# Designing a minibinder against HypA

The target, the hydrogenase maturation factor HypA from Bacillota, presents a site of mixed chemistry. Exposed strand backbone needs hydrogen-bond partners, a patch between helix and strand is largely hydrophobic, and nearby side chains carry both positive and negative charges. A binder has to suit all three at once. All structures and binding effects described here come from computation, and none has been measured.

Target sequence: MHELAVTEGMLKVVLRHAELNRAKQVVAITLQIGEMTDIVDEWLRRYFDYLSRGTIAEGAEITIRRTPAVFCCEDCGAEYVVNIKAGDGFSCPECGTNKVDLVSGREFLVQELKVI

Starting design, a 94-residue minibinder: GTIRLPPPNRRLKLKYREGGETYDFRVIITIVIPGLDVTFRARDFVLVVNVLDYLEEDDPDRYEVEVIRATRDGEPVEVSLEIIRALLRLVEAQ

Structure prediction before any mutation:
């Protein structure tokens, strides 16, 4: 269900931008999806195939670019990658503080469209 | 033809004045379809909001805001929608 709603929102963004540019068809979509999201590629592709039927985006090739979870320490300014799949903690590796910001890894966005 | 959409993730510095005090915010903006995750942080103050994307309007006060987290010195704090919208307008002016 989460993938369905997100895919529907993504398709709306795709169709809006394609329409503003007077495209006749969307042939490729490049997505940027952070590793801190719950998005499963296969379910996103299946929901897209279903939702795009009858639209100018039907049959478009989807390329997914995954981005790592990157944090920045408030106290020392270190930037570091957290391996979510390995279960790593989020605290700063240099000073141990929990005062850290997620600077990358939660995004879900359309990066680029190829149209005709 | 290729249509490129806005780049992901922006980091900004924002000065905000209220009640004679000046706040130096670090702002992190992450595009999340259909909206934005916006984090404001200054010293021990953290405010994380989800801004639902409302694309058709010319009125920036029309967007929907969900407060995800608001703390001061690690303790929950209430932040009025008026303040949140003022901060977002300053972000948009960047």
């Amino acid at each position: 269900m989460h993938e369905l709603a997100v895919t529907e929102g993504m398709l709306k963004v795709v169709l809006r931008h394609a329409e503003l540019n007077r495209a006749k068809q969307v042939v490729a979509i490049t997505l940027q999806i952070g590793e801190m999201t719950d998005i499963v590629d296969e379910w996103l592709r299946r929901y897209f195939d279903y939702l795009s039927r009858g639209t100018i985006a039907e049959g478009a090739e989807i390329t997914i670019r995954r981005t790592p979870a990157v944090f920045c320490c408030e106290d020392c300014g270190a930037e570091y990658v957290v391996n979510i799949k390995a279960g790593d903690g989020f605290s700063c590796p240099e000073c141990g503080t929990n005062k850290v910001d997620l600077v990358s890894g939660r995004e879900f966005l359309v990066q680029e469209l190829k149209v005709i | 033809g290729t249509i490129r959409l806005p780049p992901p993730n922006r980091r900004l510095k924002l000065k905000y004045r209220e009640g004679g005090e000046t706040y130096d915010f670090r702002v992190i903006i992450t595009i999340v379809i259909p909206g934005l995750d916006v984090t404001f942080r200054a010293r021990d103050f953290v405010l994380v909001v989800n801004v639902l994307d409302y694309l058709e309007e010319d009125d920036p006060d029309r967007y929907e805001v969900e407060v995800i987290r608001a703390t001061r010195d690690g303790e929950p704090v209430e932040v009025s929608l008026e303040i949140i919208r003022a901060l977002l307008r300053l972000v948009e002016a960047q």

At the start, the binder's Gly1, Ile3 and Leu5 form backbone hydrogen bonds with the target's Val115, Leu113 and Gln111. The binder's Ile31 and Ile33 do the same with the target's Phe108, and several salt bridges complete the interface.

Each candidate is made from the working design, the best so far, and is compared with it. Mutated positions always belong to the binder, and the residues they contact belong to the target.

## Isoleucine 3 to phenylalanine, threonine 30 to arginine

This candidate ranks worse than the starting design. Ile3 ordinarily rests against Asn21, Leu113 and Val115, and Thr30 against Arg106 and Glu107. The mutant cannot be placed reliably on the target, so its contacts are unknown. Crowding by the ring or repulsion from the target's Arg106 could be responsible.

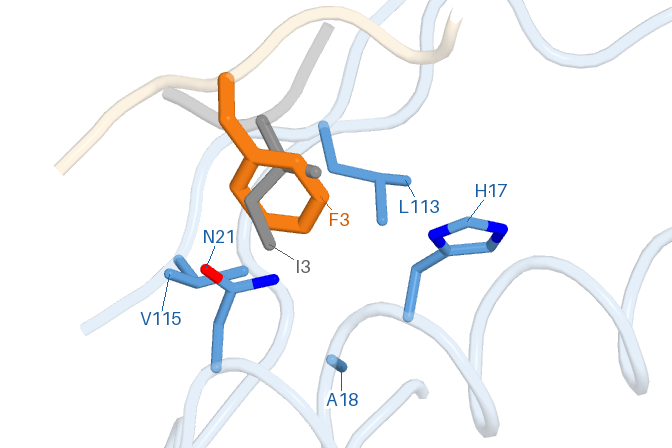
Isoleucine 3 to phenylalanine near the target's Asn21, Leu113 and Val115, with the old side chain gray, the new one orange and target residues blue. The close-ups each come from a single predicted structure, whose polar contacts are dashed; the description keeps to bonds found in a majority of the models.

## Leucine 5 to tryptophan, asparagine 9 to tryptophan

Predicted affinity falls sharply with the two tryptophans. Leu5 lies against His17 and Val110, while Asn9 hydrogen-bonds to the backbone of Val103. No dependable binding arrangement emerges for the candidate, perhaps because one or both of the large indole rings cannot fit.

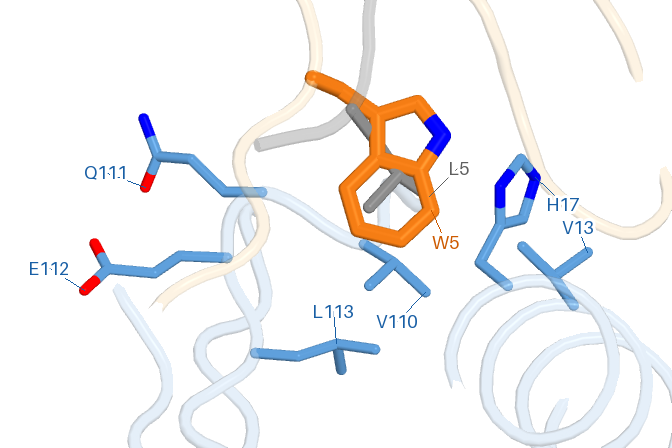
Leucine 5 to tryptophan beside the target's Val13, His17 and Val110.

## Arginine 26 to aspartate, isoleucine 33 to methionine

The pair is predicted to weaken binding. Arg26 forms salt bridges with Glu74 and Asp101, whereas aspartate shares their charge and makes no lasting contact. Met33 stays in the hydrophobic patch, trading Gly9 for Val13, but loses the backbone hydrogen bond to Phe108. Either loss could matter.

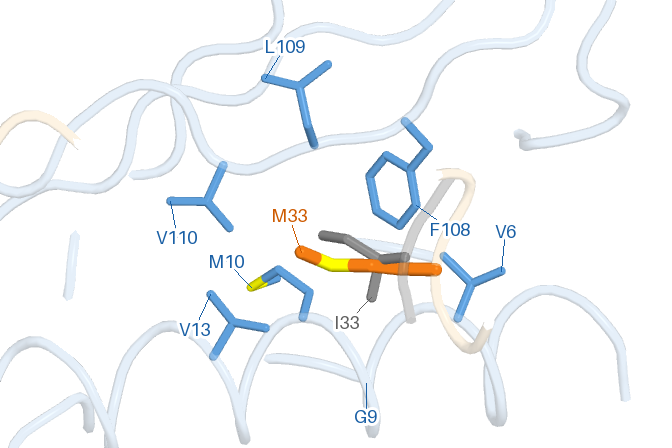
Isoleucine 33 to methionine among the target's Met10, Val13 and Phe108.

## Arginine 4 to valine, valine 32 to tyrosine

This candidate ranks better and becomes the working design. Val32 only grazes the target, but tyrosine reaches Val6, Thr37, Ile39 and Phe108, a mostly nonpolar surface suited to an aromatic ring. The binder's Leu55 also gains contact with Val13.

Val4 gives up the arginine's salt bridge to Glu112, and the binder's Asp37 loses its bridge to Arg106. The new packing plausibly outweighs these losses, though the two mutations are not tested separately.

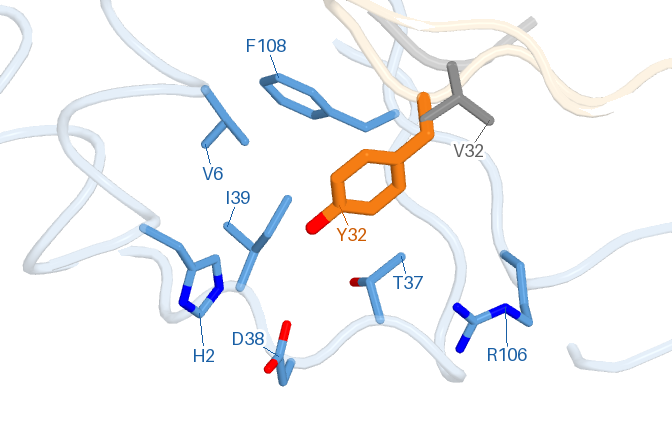
Valine 32 to tyrosine with the target's Val6, Thr37, Ile39 and Phe108.

## Arginine 26 to glycine, arginine 41 to glutamate

These mutations are predicted to weaken binding greatly. In the working design, both arginines pair with Glu74, and Arg41 also pairs with Asp101. The candidate's position on the target is uncertain. A likely cause is that it removes two positive charges facing an acidic patch and adds a negative one.

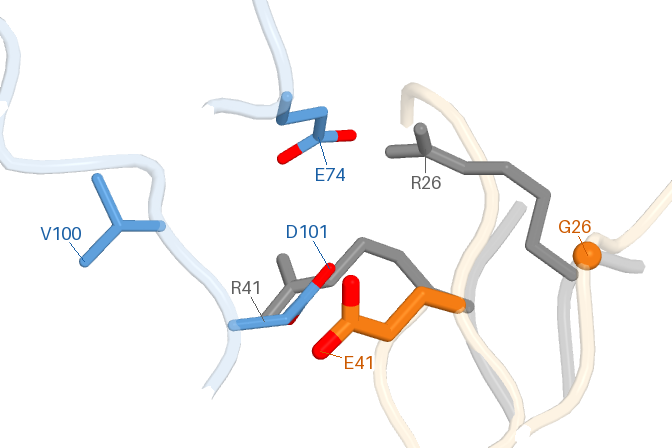
Arginine 41 to glutamate and arginine 26 to glycine, laid onto the earlier design's pose near the target's Glu74 and Asp101.

## Glycine 1 to tyrosine, isoleucine 28 to leucine

The candidate ranks far worse. Tyr1 keeps the backbone bond to Val115, adds side-chain contact there and hydrogen-bonds to the backbone of Asn21. Leu28, however, leaves Asp101 and Val103 and merely brushes Leu102, while the binder's Arg41 loses Glu74. The β-branched isoleucine may fit this strand position better, and the added terminal contacts do not appear to compensate.

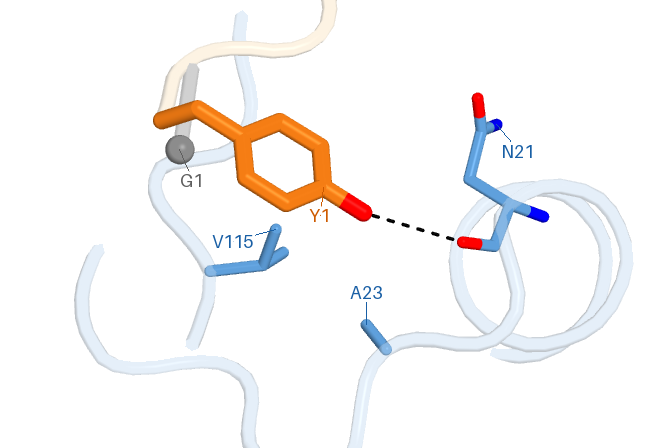
Glycine 1 to tyrosine beside the target's Asn21 and Val115.

## Leucine 5 to lysine, aspartate 44 to glutamate

Predicted affinity falls steeply, and the modelled complex is too uncertain to interpret. Asp44 has only marginal contact with Lys99, and glutamate preserves its charge. Lysine is the likelier culprit, since it puts a charge where leucine covers His17 and the nonpolar Val110.

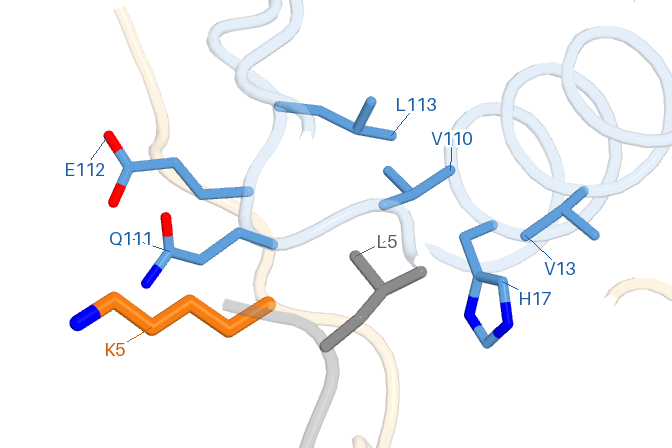
Leucine 5 to lysine near the target's His17 and Val110.

## Arginine 43 to lysine, leucine 55 to glutamate

This combination ranks much worse, with no trustworthy placement on the target. Arg43 scarcely reaches Glu74, and lysine is a conservative replacement. Leu55 covers Val13 and makes a backbone hydrogen bond to Arg16, so a carboxylate against that valine may be the more disruptive change.

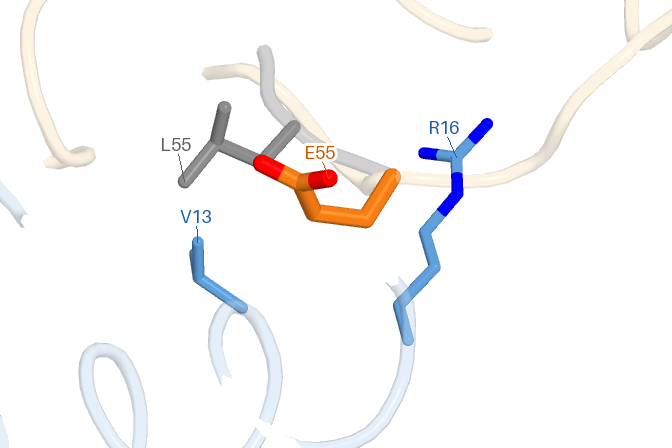
Leucine 55 to glutamate, laid onto the earlier design's pose by the target's Val13 and Arg16.

## Leucine 5 to methionine, isoleucine 33 to leucine

Predicted affinity is essentially unchanged, and the working design stays as it is. Met5 keeps His17 and Val110 and adds packing against Gln111. Leu33 exchanges Gly9 for Met10 while retaining Val13, Phe108 and Leu109. Both backbone hydrogen bonds survive, suggesting that these positions tolerate some hydrophobic replacements of similar size.

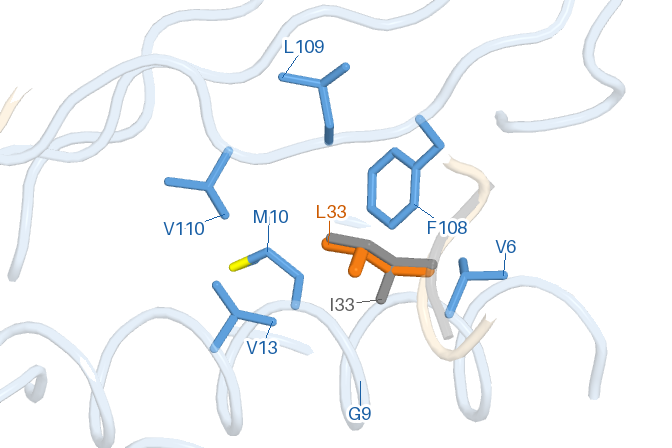
Isoleucine 33 to leucine among the target's Met10, Val13, Phe108 and Leu109.

## Isoleucine 33 to methionine, aspartate 44 to tyrosine

The candidate ranks worse. Met33 holds the backbone bond to Phe108 this time, leaving Gly9 and picking up Met10 and Val110. Tyr44 loses the aspartate's faint contact with Lys99, and the binder's Leu55 loses its hydrogen bond to Arg16. These shifts do not clearly explain the result, although methionine's flexibility may carry a cost.

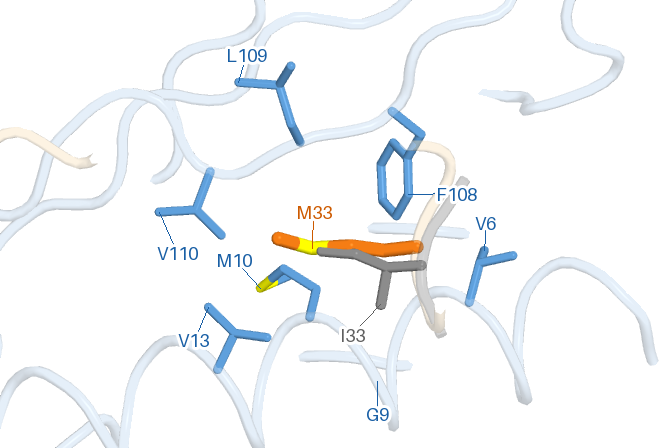
Isoleucine 33 to methionine with the target's Met10, Phe108 and Val110.

## Isoleucine 33 to alanine, arginine 41 to proline

A large fall in predicted affinity follows, and no reliable complex is obtained. Alanine is probably too short to cover Gly9, Val13, Phe108 and Leu109 as isoleucine does. Proline cannot form the salt bridges to Glu74 and Asp101, and it may distort the binder's strand as well.

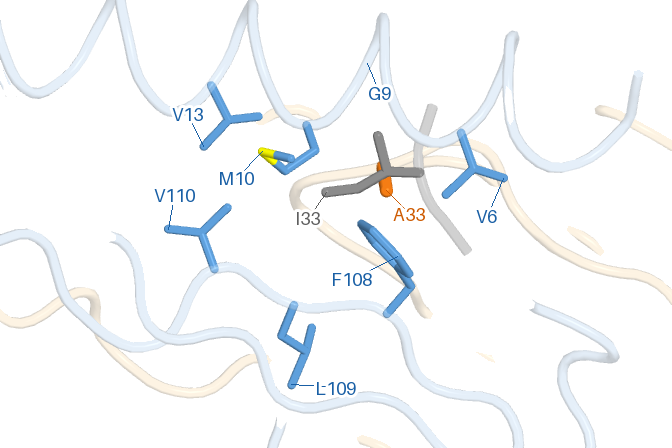
Isoleucine 33 to alanine near the target's Gly9, Val13, Phe108 and Leu109.

## Isoleucine 3 to valine, isoleucine 31 to leucine

Together these mutations are predicted to weaken binding severely. Ile3 lies against Asn21, Leu113 and Val115, and Ile31 against Leu109, and both also bond to the target's backbone. With the candidate's placement unresolved, the cause is unclear, but a lost carbon or altered branching might unsettle the strand pairing.

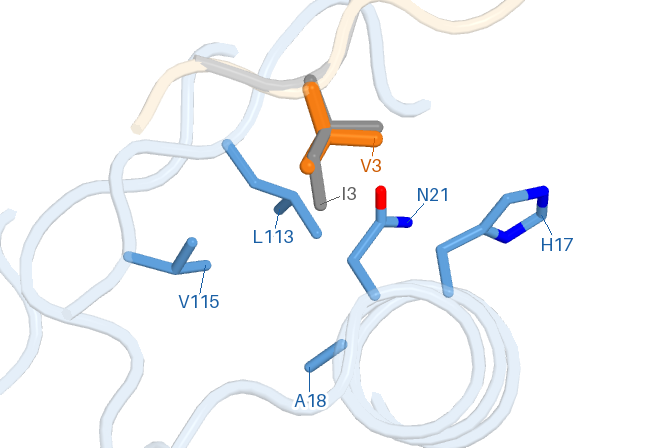
Isoleucine 3 to valine beside the target's Asn21, Leu113 and Val115.

## Proline 8 to glycine, aspartate 37 to tyrosine

Predicted affinity rises, and both mutations join the working design. Neither old residue has a persistent contact at this stage. Gly8 only skims Glu107 and Leu109, and Tyr37 has no stable partner. The gains appear elsewhere: the binder's Asn9 packs against and hydrogen-bonds to Glu107, and its Tyr32 hydrogen-bonds to His2. A more flexible loop may let Asn9 settle, but that is an inference.

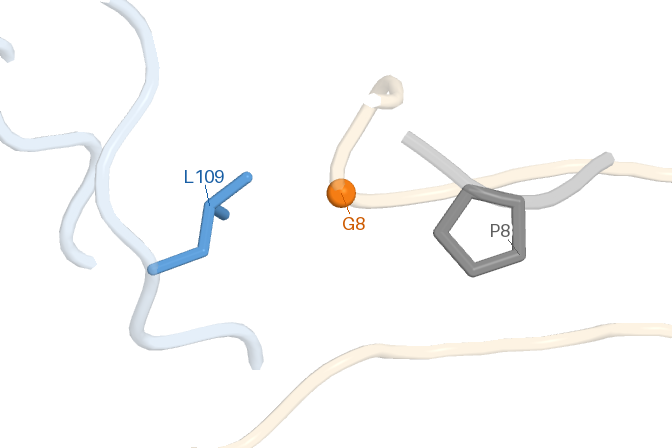
Proline 8 to glycine near the target's Leu109, with the old binder laid onto the new pose.

## Tyrosine 32 to valine, isoleucine 33 to phenylalanine

This candidate ranks far worse. Val32 abandons His2, Thr37, Ile39 and Phe108 and rests against Arg106 instead. Phe33 keeps the backbone bond and most of the isoleucine's partners, losing only Leu109. The vacated tyrosine site is the likelier cause, and a ring at the next position does not seem to replace it.

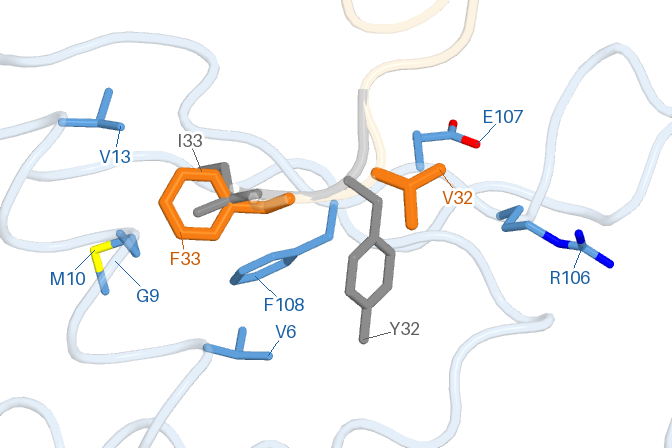
Isoleucine 33 to phenylalanine and tyrosine 32 to valine near the target's Met10, Val13, Arg106 and Phe108.

## Leucine 5 to phenylalanine, isoleucine 68 to glutamate

The pair is predicted to strengthen binding and is carried forward. Phe5 retains His17, Val110 and the backbone bond, and its flat ring extends the packing to Val13, Gln111 and Leu113. Glu68 forms a salt bridge with Arg106, where isoleucine has no regular contact.

Elsewhere, the binder's Tyr37 now lies against Arg106 and its Asp44 pairs with Lys99, although its Leu55 leaves Val13. Both mutations add plausible interactions, so neither can take sole credit.

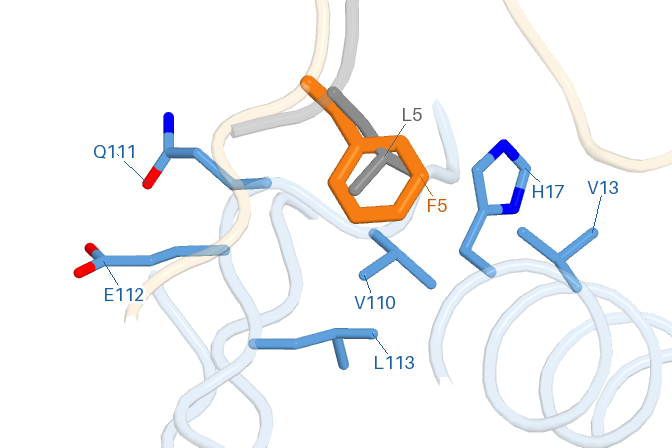
Leucine 5 to phenylalanine among the target's Val13, His17, Val110 and Leu113.

## Tyrosine 32 to leucine, aspartate 44 to histidine

Predicted affinity falls a long way. Leu32 makes only glancing contacts in place of the tyrosine's packing against Val6, Thr37, Ile39 and Phe108. His44 loses the salt bridge to Lys99. That loss may contribute, but hydrophobicity without the ring's reach appears insufficient at position 32.

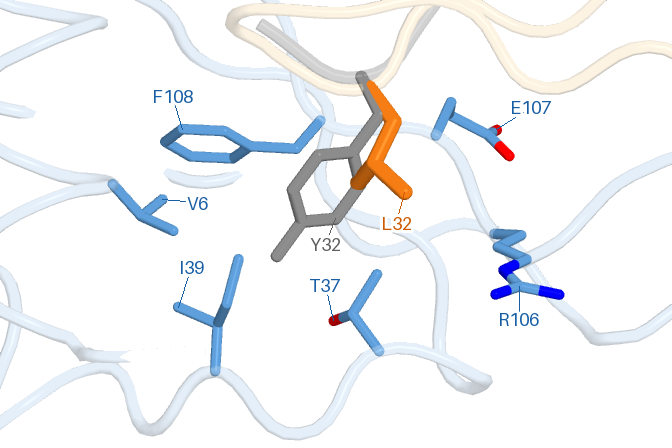
Tyrosine 32 to leucine near the target's Val6, Thr37, Ile39 and Phe108.

## Phenylalanine 5 to tyrosine, arginine 41 to asparagine

The candidate ranks worse. Tyr5 gains a hydrogen bond to His17 but loses contact with Val13. Asn41 replaces the salt bridge to Asp101 with a hydrogen bond and no longer reaches Glu74, although the binder's Arg26 now pairs with Asp101. The new polar bonds seem not to repay the lost packing and charge.

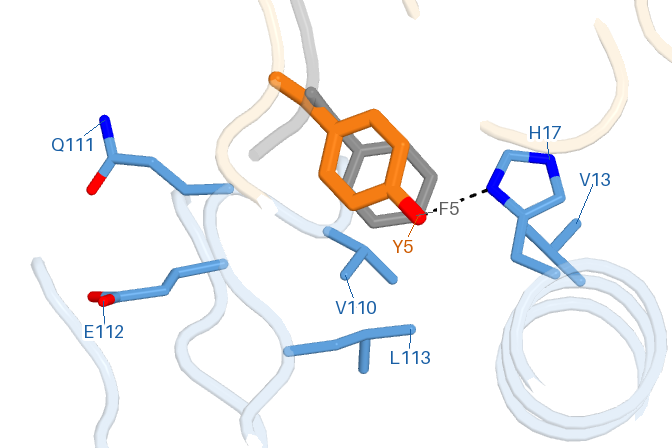
Phenylalanine 5 to tyrosine beside the target's Val13, His17 and Val110.

## Tyrosine 32 to glycine, arginine 69 to glutamine

These mutations are predicted to weaken binding considerably. Lacking a side chain, Gly32 just brushes Arg106 and Phe108, and the binder's neighboring Ile33 loses Met10 and Val13. Gln69 gives up only a marginal contact with Asp101, so the missing ring is the more probable cause.

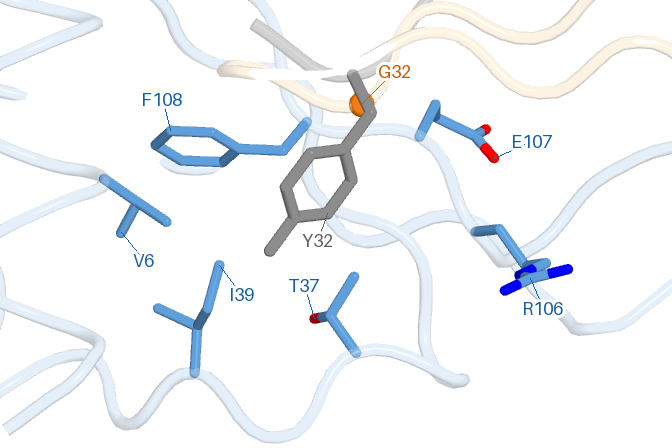
Tyrosine 32 to glycine near the target's Val6, Thr37, Ile39 and Phe108.

## Isoleucine 31 to glutamine, tyrosine 32 to valine

This pair ranks much worse. Gln31 preserves both the backbone bond to Phe108 and the contact with Leu109, though it is a more polar partner for leucine. Val32 again rests on Arg106 and leaves the tyrosine's site empty, while the binder's Ile33 loses Met10. Every replacement of Tyr32 accompanies a large predicted loss, which points to that residue even though it is never mutated alone.

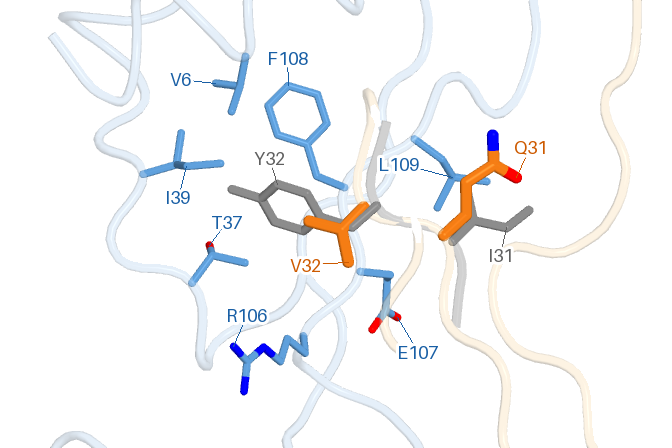
Tyrosine 32 to valine and isoleucine 31 to glutamine near the target's Arg106, Phe108 and Leu109.

## The resulting design

The best design overall combines arginine 4 to valine, leucine 5 to phenylalanine, proline 8 to glycine, valine 32 to tyrosine, aspartate 37 to tyrosine and isoleucine 68 to glutamate. It ranks far better than the starting design, and its interface is predicted with confidence.

Final sequence: GTIVFPPGNRRLKLKYREGGETYDFRVIITIYIPGLYVTFRARDFVLVVNVLDYLEEDDPDRYEVEVERATRDGEPVEVSLEIIRALLRLVEAQ

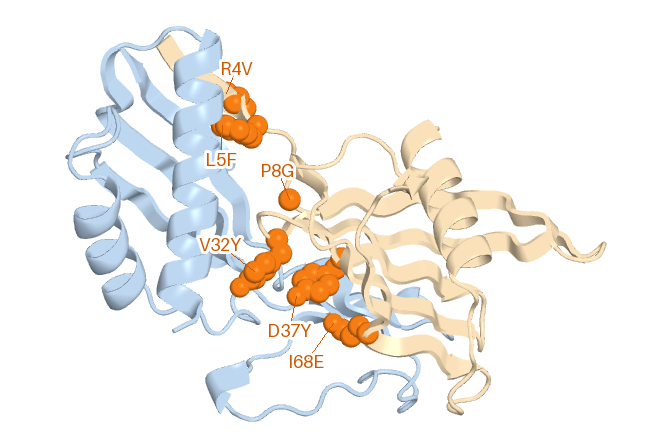
The whole final complex, with the target pale blue, the binder pale orange and the side chains that differ from the start as orange spheres.

## What HypA wants from a binder

The predictions favor two stretches of backbone pairing: binder residues 1, 3 and 5 along the target's Val115, Leu113 and Gln111, and binder residues 31 and 33 at Phe108. Because mutations come in pairs, the side-chain preferences around this framework are inferred.

Two aromatic residues appear to carry much of the packing. Tyrosine at binder position 32 reaches the target's Val6, Thr37, Ile39 and Phe108, while phenylalanine at position 5 spans Val13, His17, Val110 and Leu113. Binder position 33 suits isoleucine, with leucine apparently tolerated, and positions 3, 28 and 31 are best left as isoleucine.

The predictions also favor matched charges: arginines at binder positions 26 and 41 for the target's Glu74 and Asp101, and acidic residues at 44 and 68 for Lys99 and Arg106. Glycine at 8 and tyrosine at 37 are favored as a pair.

The changes to avoid, on this computed evidence, are smaller side chains at binder position 32, tryptophan or lysine at 5, alanine or methionine at 33, and acidic residues facing the target's Glu74 and Asp101.